A tryptophan on a loop, with several acidic residues nearby, was the most distinctive feature of the site on the target, an EVE domain-containing protein from Phaseoleae. The binder was an 80-residue minibinder with two helices. All structures and binding effects were computed, not measured, and may be mistaken.

Target sequence: MGKEKKRYLLKTEPSEWSWEDQAANGGISKWDGVKNKQAQKYLKSMSINDLCFFYHSGPKARRIVGVVSVVREWYGDAVDVKAVGEMRRPVDLKEMKHFKDFALLRQPRLSVVPVPDHIWNQICHLGGGYQGDHAS

Starting binder: QRGLPPEARAARRAELRVRLVKLKRLIADAEGHIAQNERKWRASGGGPLDQYYKDKQERLMRKLRQLQEFKAAAEAELAQ

This is the structural model for those sequences.
């Protein structure tokens, strides 16, 4: 790979697709149903092996619980993602509210957002890393 | 899995059985969420939340179908 990995965050309501659902079938699923054009632009920019935080949305969740990787680039209405590993400790939205220029905070209606490298690293630090990361 | 050495085949089959137990539980949970959402949708009586519950029902049904496909694939592999 000649380029650095890009990082994103994917939002999902747990009742509609949870981390447990994602991990159940060898970890691979189709990430479809995203209608917002800006969120679709982010999906279309994804390359194989890009990493995404898996974020449980909704009033009683609002936390990053795991990491997935892109295993199939945009193919008409979706990408495919594979579970990489669970965060060692979920990272709540409250712990992230001080980040500057983070689209999760600035554009709360988007279900797919980019994550700058320094924010990615800070979130991983807060969660103690994730299963299958190099730092464990 | 038919081409695997015996110990690898046994490990794969054990993995598939564990996966099926989890999938059966996830399917039951999804069915419960569908039933709960249907009750809320009926209670909304065409009010301001009608479209919200309708859209959620469609997403829950999509989840159920995907989990059922996963289960069928695991069962088919075990039948080999």
């Amino acid at each position: 790979m000649g380029k650095e990995k890009k990082r994103y965050l994917l939002k999902t309501e747990p009742s509609e697709w949870s981390w447990e659902d994602q991990a159940a079938n060898g970890g691979i699923s189709k990430w479809d149903g995203v209608k917002n054009k800006q969120a679709q632009k982010y999906l279309k920019s994804m390359s194989i092996n890009d990493l995404c935080f898996f974020y449980h949305s909704g009033p009683k969740a609002r936390r990053i619980v795991g990491v997935v990787s892109v295993v199939r680039e945009w193919y008409g209405d979706a990408v495919d993602v594979k579970a990489v590993g669970e965060m060692r400790r979920p990272v709540d939205l409250k712990e992230m509210k001080h980040f500057k220029d983070f689209a999760l905070l600035r554009q709360p209606r988007l279900s797919v957002v980019p994550v700058p490298d320094h924010i990615w690293n800070q979130i991983c630090h807060l969660g103690g890393g994730y299963q299958g990361d190099h730092a464990s | 899995q038919r081409g695997l050495p015996p110990e690898a085949r046994a490990a794969r089959r054990a993995e598939l059985r564990v996966r099926l137990v989890k999938l059966k539980r996830l399917i039951a949970d999804a069915e419960g969420h569908i039933a709960q959402n249907e009750r809320k949708w009926r209670a909304s009586g065409g009010g301001p939340l009608d479209q919200y519950y309708k859209d959620k029902q469609e997403r829950l049904m999509r989840k159920l179908r995907q989990l059922q496909e996963f289960k069928a694939a695991a069962e088919a592999e075990l039948a080999q």

In the starting model, binder helix 1 placed R19 against target N25, K22 against E20 and A24, L26 against E20, and H33 against S15. On helix 2, K56, R59 and K63 formed salt bridges with target E13, E16 and D21, respectively. Binder L60 lay against target E16, while Q66, L67 and F70 gathered around the tryptophan, W17.

Each variant was built on the current lead and compared with it. Mutations always refer to the binder.

## Variant 1

The binder was altered by L23I and P48E, and its predicted grip on the target tightened. On helix 1, L23 had only grazed target A24, whereas the branched isoleucine rested against N25. Loop position 48 had no stable contact before or after. Binder R25 and K56 gained salt bridges to target E20 and E16, respectively, and F70 reached A24 as K22 left it. Neither mutation was tested alone, and both were carried into the current lead.

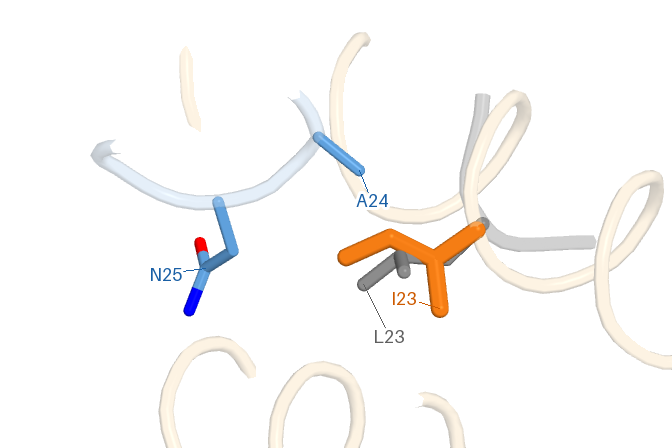
L23I near target A24 and N25, with the old side chain in gray, the new one in orange and target residues in blue. Throughout, dashed lines are the polar contacts of just the one model drawn; the text counts only contacts that most of the models share.

## Variant 2

Once K63R and F70M were introduced, predicted binding became far weaker. On helix 2, K63 had paired with target D21 and hydrogen-bonded to the S15 backbone, while F70 had lain against W17, A24, N25 and I28. The binder adopted a different pose, with R63 hydrogen-bonded to target N25 and M70 disengaged. Flexible methionine may have been a poor substitute for a flat ring.

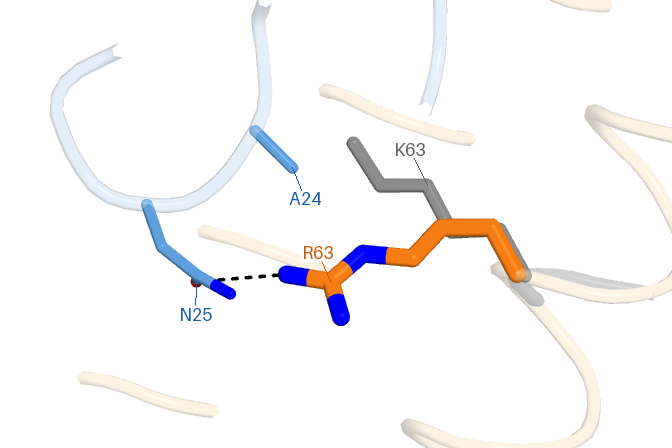
K63R near target A24 and N25, with the old binder laid onto the new pose.

## Variant 3

The combination of K22F, K63Q and L67I was modeled, and it appeared to impair binding. The pose shifted, leaving F22 off target E20 and I67 off W17. Neutral Q63 hydrogen-bonded to target D21 and the E20 backbone but could not reproduce the salt bridge, one plausible cause of the decline.

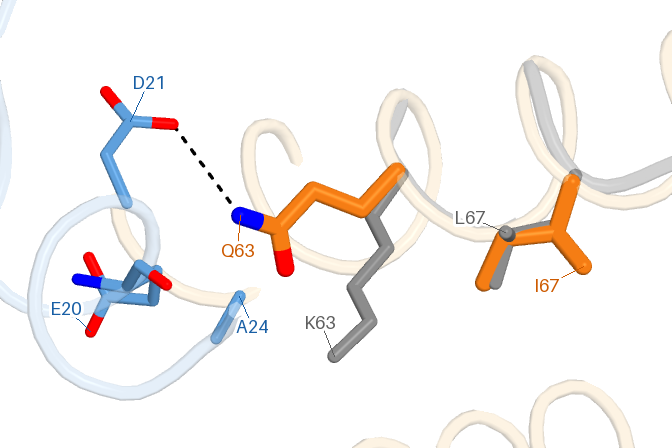
K63Q and L67I near target E20, D21 and A24, with the old binder laid onto the new pose.

## Variant 4

The binder was altered by K56M and A73L, and its predicted grip loosened greatly. No reliable binding geometry emerged. On helix 2, K56 had bridged target E13 and E16, whereas A73 had merely brushed N25. Methionine has a similar length to lysine but offers those carboxylates neither a charge nor a hydrogen-bond donor.

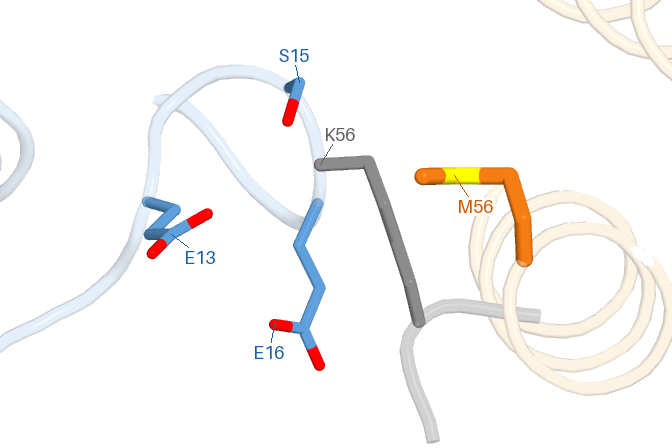
K56M near target E13, S15 and E16.

## Variant 5

With R19F, R59N and F70L introduced, the design was predicted to bind far more weakly and could not be placed with confidence. The mutations removed the side chain hydrogen-bonded to target N25, the charge R59 had offered E16, and the ring beside W17. Their individual effects could not be separated.

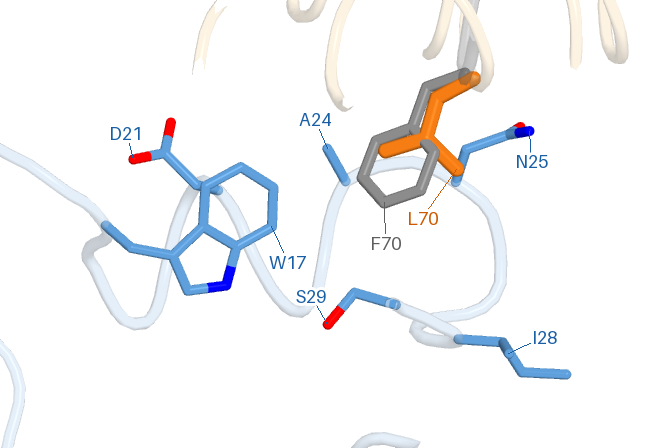
F70L near target W17, A24, N25 and I28, with the variant laid onto the earlier design's pose.

## Variant 6

Modeling E15R, K63R and F70M together suggested severely impaired binding, and the placement was uncertain. Binder E15, on helix 1, had made no lasting target contact. The other mutations repeated variant 2, again implicating that pair without distinguishing between its members.

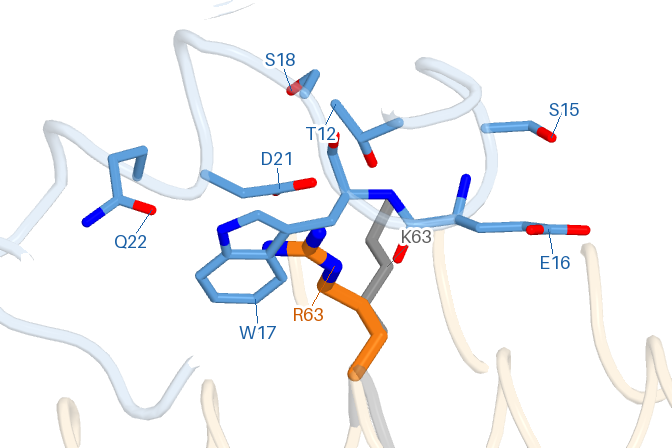
K63R near target S15, E16, W17 and D21, with the variant laid onto the earlier design's pose.

## Variant 7

The binder was altered by R19Q, K56H and A73L, and its predicted grip stayed about the same. Q19 lost the hydrogen bond to target N25, and L73, like alanine, only skimmed that residue. H56 gave up the salt bridges but touched and hydrogen-bonded to target E16, which may have compensated. The tolerance of A73L here pointed to K56M as the likelier problem in variant 4. The current lead was retained.

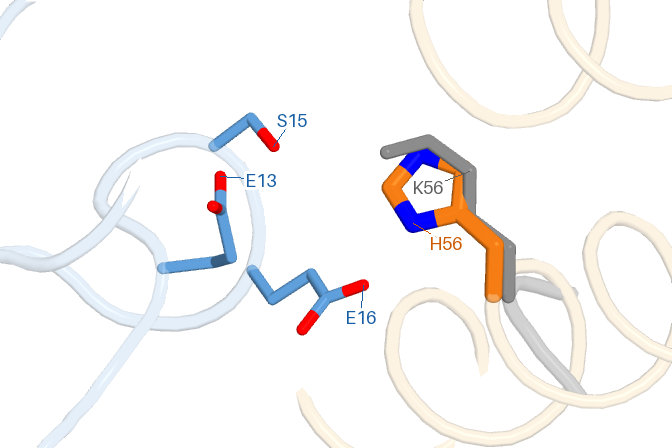
K56H near target E13, S15 and E16.

## Variant 8

Once K22G and F70Y were introduced, the design became a weaker binder in the model. Glycine lost the contact with target E20 and may also have destabilized helix 1. Y70 stayed against target A24 and N25 but left W17 and I28, perhaps because its hydroxyl fitted poorly. The binder's R19–N25 hydrogen bond, K56–E13 salt bridge and L60–E16 contact with the target also disappeared.

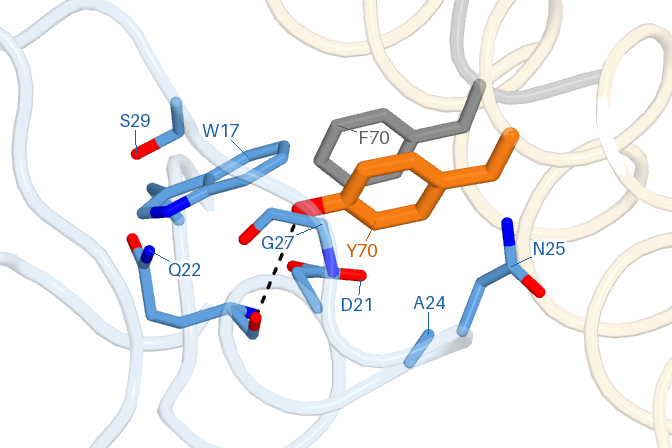
F70Y near target W17, A24 and N25.

## Variant 9

The pair I23V and F70L was modeled, and it appeared to impair binding sharply. No dependable pose was found. Valine shortened the side chain that had met target N25, and leucine replaced the ring that had spanned W17 to I28. Since variant 5 also contained F70L, loss of the ring was the stronger suspect.

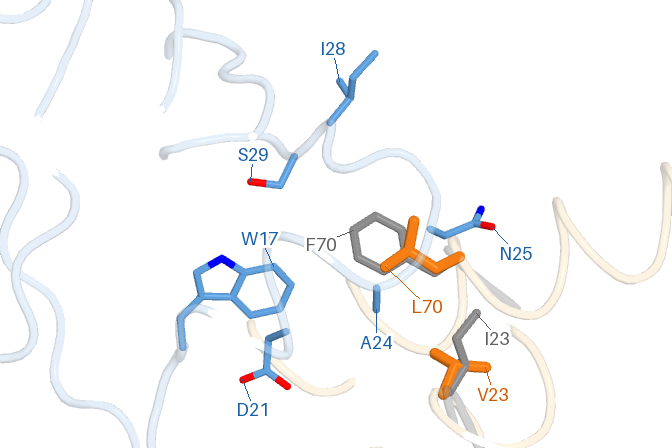
F70L and I23V with target W17, A24, N25 and I28, the variant laid onto the earlier design's pose.

## Variant 10

The binder was altered by K22I, E58Q and K63Q, and its predicted grip loosened. In a changed pose, I22 no longer met target E20, and Q58 lacked the salt bridge that E58 had made with target K35. As in variant 3, Q63 moved to the target's E20 backbone, suggesting that a neutral amide could not hold the position between S15 and D21.

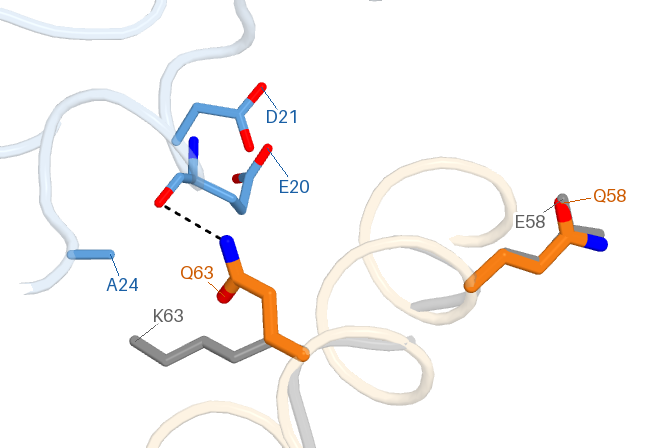
K63Q and E58Q with target E20, D21 and A24, the old binder laid onto the new pose.

## Variant 11

Once K22R, I23L and K63R were introduced, predicted binding became far tighter. R63 preserved the salt bridge to target D21, the hydrogen bond to the S15 backbone and the packing against E16 and W17. It also pressed against S15, as did binder L60. Neither R22 nor the restored L23 held a stable contact, binder R19 lost its hydrogen bond to target N25, and F70 left A24.

Arginine's broad, charged tip, rich in hydrogen-bond donors, plausibly suited this acidic loop, although its contribution was not isolated. The result also implicated F70M, more than K63R, in variants 2 and 6. All three mutations were carried into the current lead.

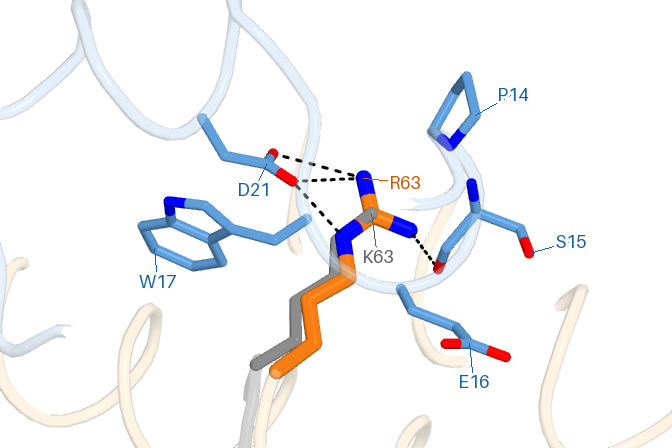
K63R near target P14, S15, E16, W17 and D21.

## Variant 12

The pair R19Q and K56F was modeled, and it appeared to impair binding greatly. Q19 moved from target N25 to A24, hydrogen-bonding to its backbone. F56 touched target E16 but formed no salt bridges, and binder L60 and R63 lost packing against target E16 and S15, respectively. R19Q had been tolerated in variant 7, so a nonpolar ring among carboxylates was the likelier cause.

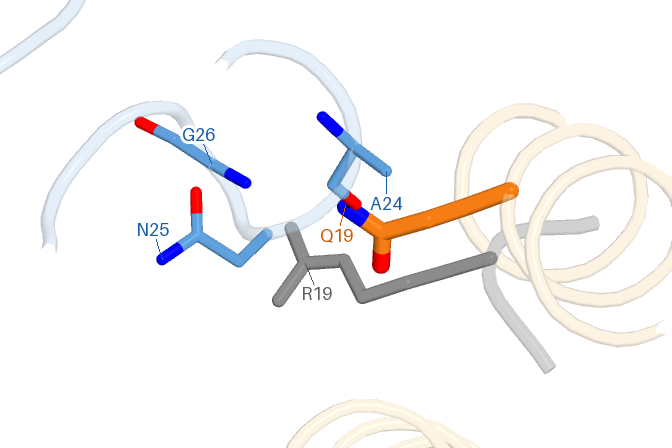
R19Q near target A24, N25 and G26.

## Variant 13

The binder was altered by P5S, N37H and K40R, and its predicted grip was essentially unchanged. These loop and helix 1 positions engaged the target neither before nor after. Binder L60 slipped off target E16 and R63 packed less against S15, without evident cost. The mutations were not kept.

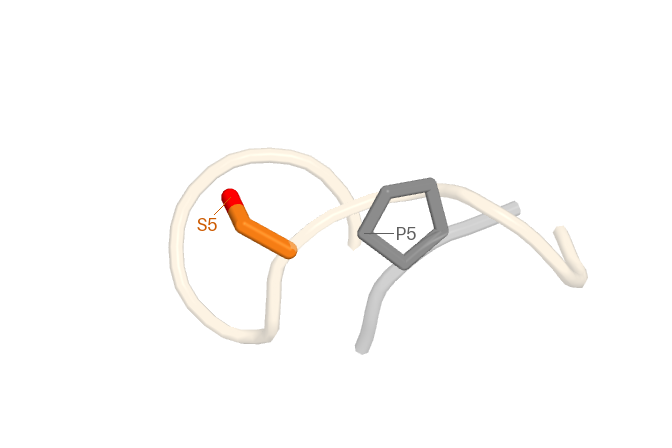
P5S, with no target residue close enough to be drawn.

## Variant 14

With E7A and L49D introduced, predicted binding was neither tighter nor weaker. Both positions, one on each helix, remained out of steady contact with the target. Binder R19 regained its hydrogen bond to target N25 with no apparent benefit, and the current lead stood.

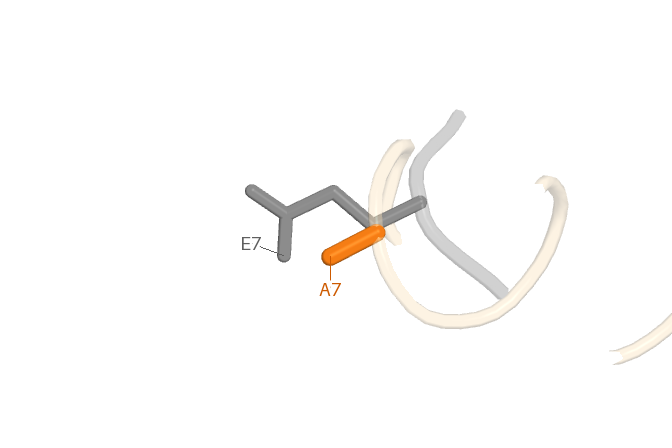
E7A, with no target residue close enough to be drawn.

## Variant 15

The pair S44A and L49D was modeled, and it appeared to leave binding unaffected. Neither position formed a persistent target contact, consistent with the tolerance of an added negative charge at position 49. Neither mutation was adopted.

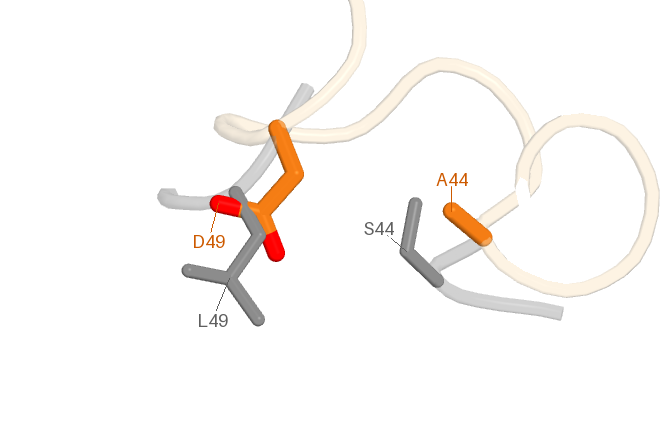
S44A and L49D, with no target residue close enough to be drawn.

## Variant 16

The binder was altered by L26K, E58W and L60Q, and its predicted grip loosened markedly. The model gave no trustworthy arrangement. L26 had rested against target E20 and L60 against S15 and E16, while E58 had no stable partner in the current lead. Polar replacements may have disrupted the leucines' packing, even though lysine complemented the charge of E20. An effect of the bulky tryptophan could not be excluded.

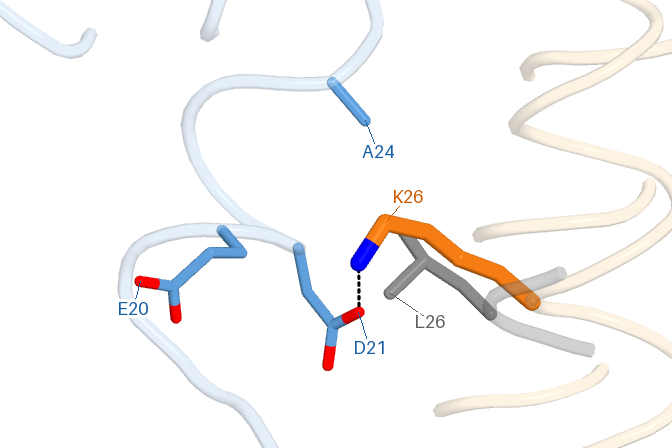
L26K near target E20, D21 and A24.

## Variant 17

Once H33T, R63H and F70Y were introduced, the design was predicted to be a far weaker binder. It docked differently, with T33 off target S15, Y70 disengaged and H63 against target A24. Shorter and mostly uncharged, histidine was probably unable to link target S15 and D21, although the other mutations may have contributed.

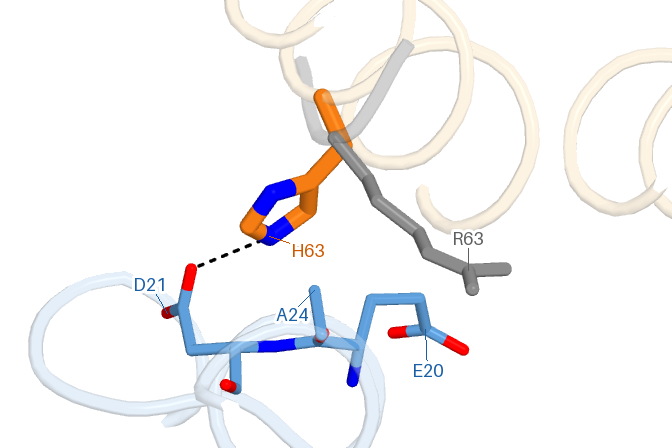
R63H near target E20, D21 and A24, with the old binder laid onto the new pose.

## Variant 18

The pair R62K and R63W was modeled, and it appeared to impair binding severely, leaving the pose unresolved. On helix 2, R62 had formed a salt bridge with target D32, and lysine at least preserved that charge. Tryptophan put a bulky, neutral ring where R63 had paired with target D21, making it the more probable cause.

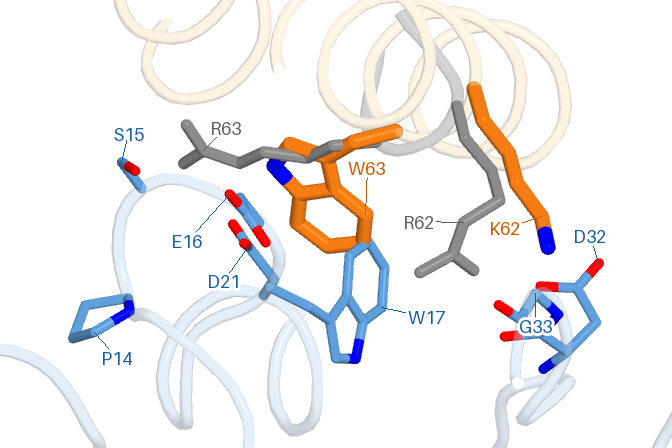
R63W and R62K near target S15, W17, D21 and D32, with the variant laid onto the earlier design's pose.

## Variant 19

The binder was altered by K56Q and L67A, and its predicted grip loosened greatly. No convincing complex was obtained. Glutamine removed the charge facing target E13 and E16, and alanine removed most of the side chain that had lain against W17 and D21. Either loss could have been responsible.

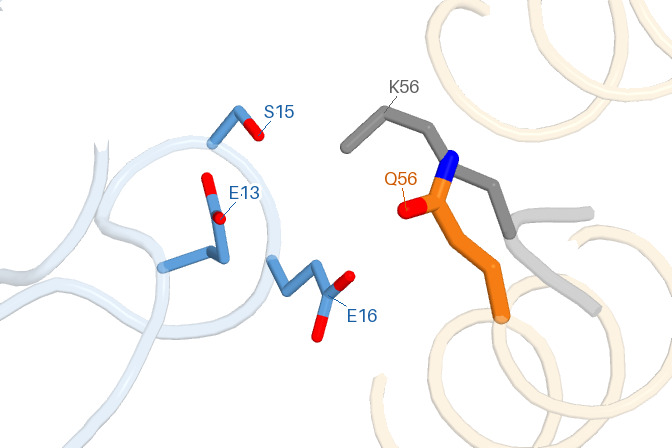
K56Q near target E13, S15 and E16.

## The final design and the target's preferences

Variant 11 was the best design overall. It differed from the start by K22R, P48E and K63R, and was predicted to bind far better, with a confidently modeled interface.

Final binder: QRGLPPEARAARRAELRVRLVRLKRLIADAEGHIAQNERKWRASGGGELDQYYKDKQERLMRRLRQLQEFKAAAEAELAQ

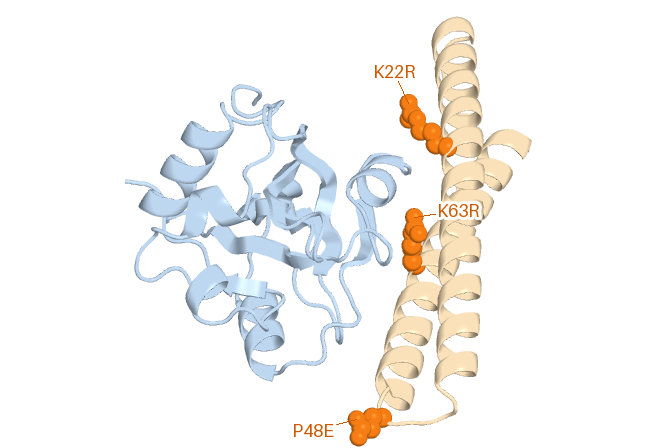
The whole final complex, with the target in pale blue, the binder in pale orange and side chains that differ from the start as orange spheres.

The predictions favored a helix 2 that presented positive charges to the target's acidic residues: K56 to E13 and E16, R59 to E16, R62 to D32, and R63 to D21. Position 63, which also hydrogen-bonded to the target's S15 backbone, suited a long cationic side chain, with arginine in the best design. Position 56 suited lysine and tolerated histidine in one combination.

The models also favored phenylalanine at binder position 70 and leucine at 67 against target W17, alongside Q66. Binder L26 and L60 supplied packing against target E20 and the S15–E16 segment, with H33 and R19 supporting the interface at S15 and N25. Mutations confined to positions without target contacts made little predicted difference.

The substitutions to avoid, on these predictions, were methionine, leucine or tyrosine at 70; glutamine, histidine or tryptophan at 63; methionine, phenylalanine or glutamine at 56; and replacements of the interface leucines at 26, 60 and 67. Each was tested only alongside other mutations, so the evidence was strongest where the pattern recurred, at positions 56, 63 and 70.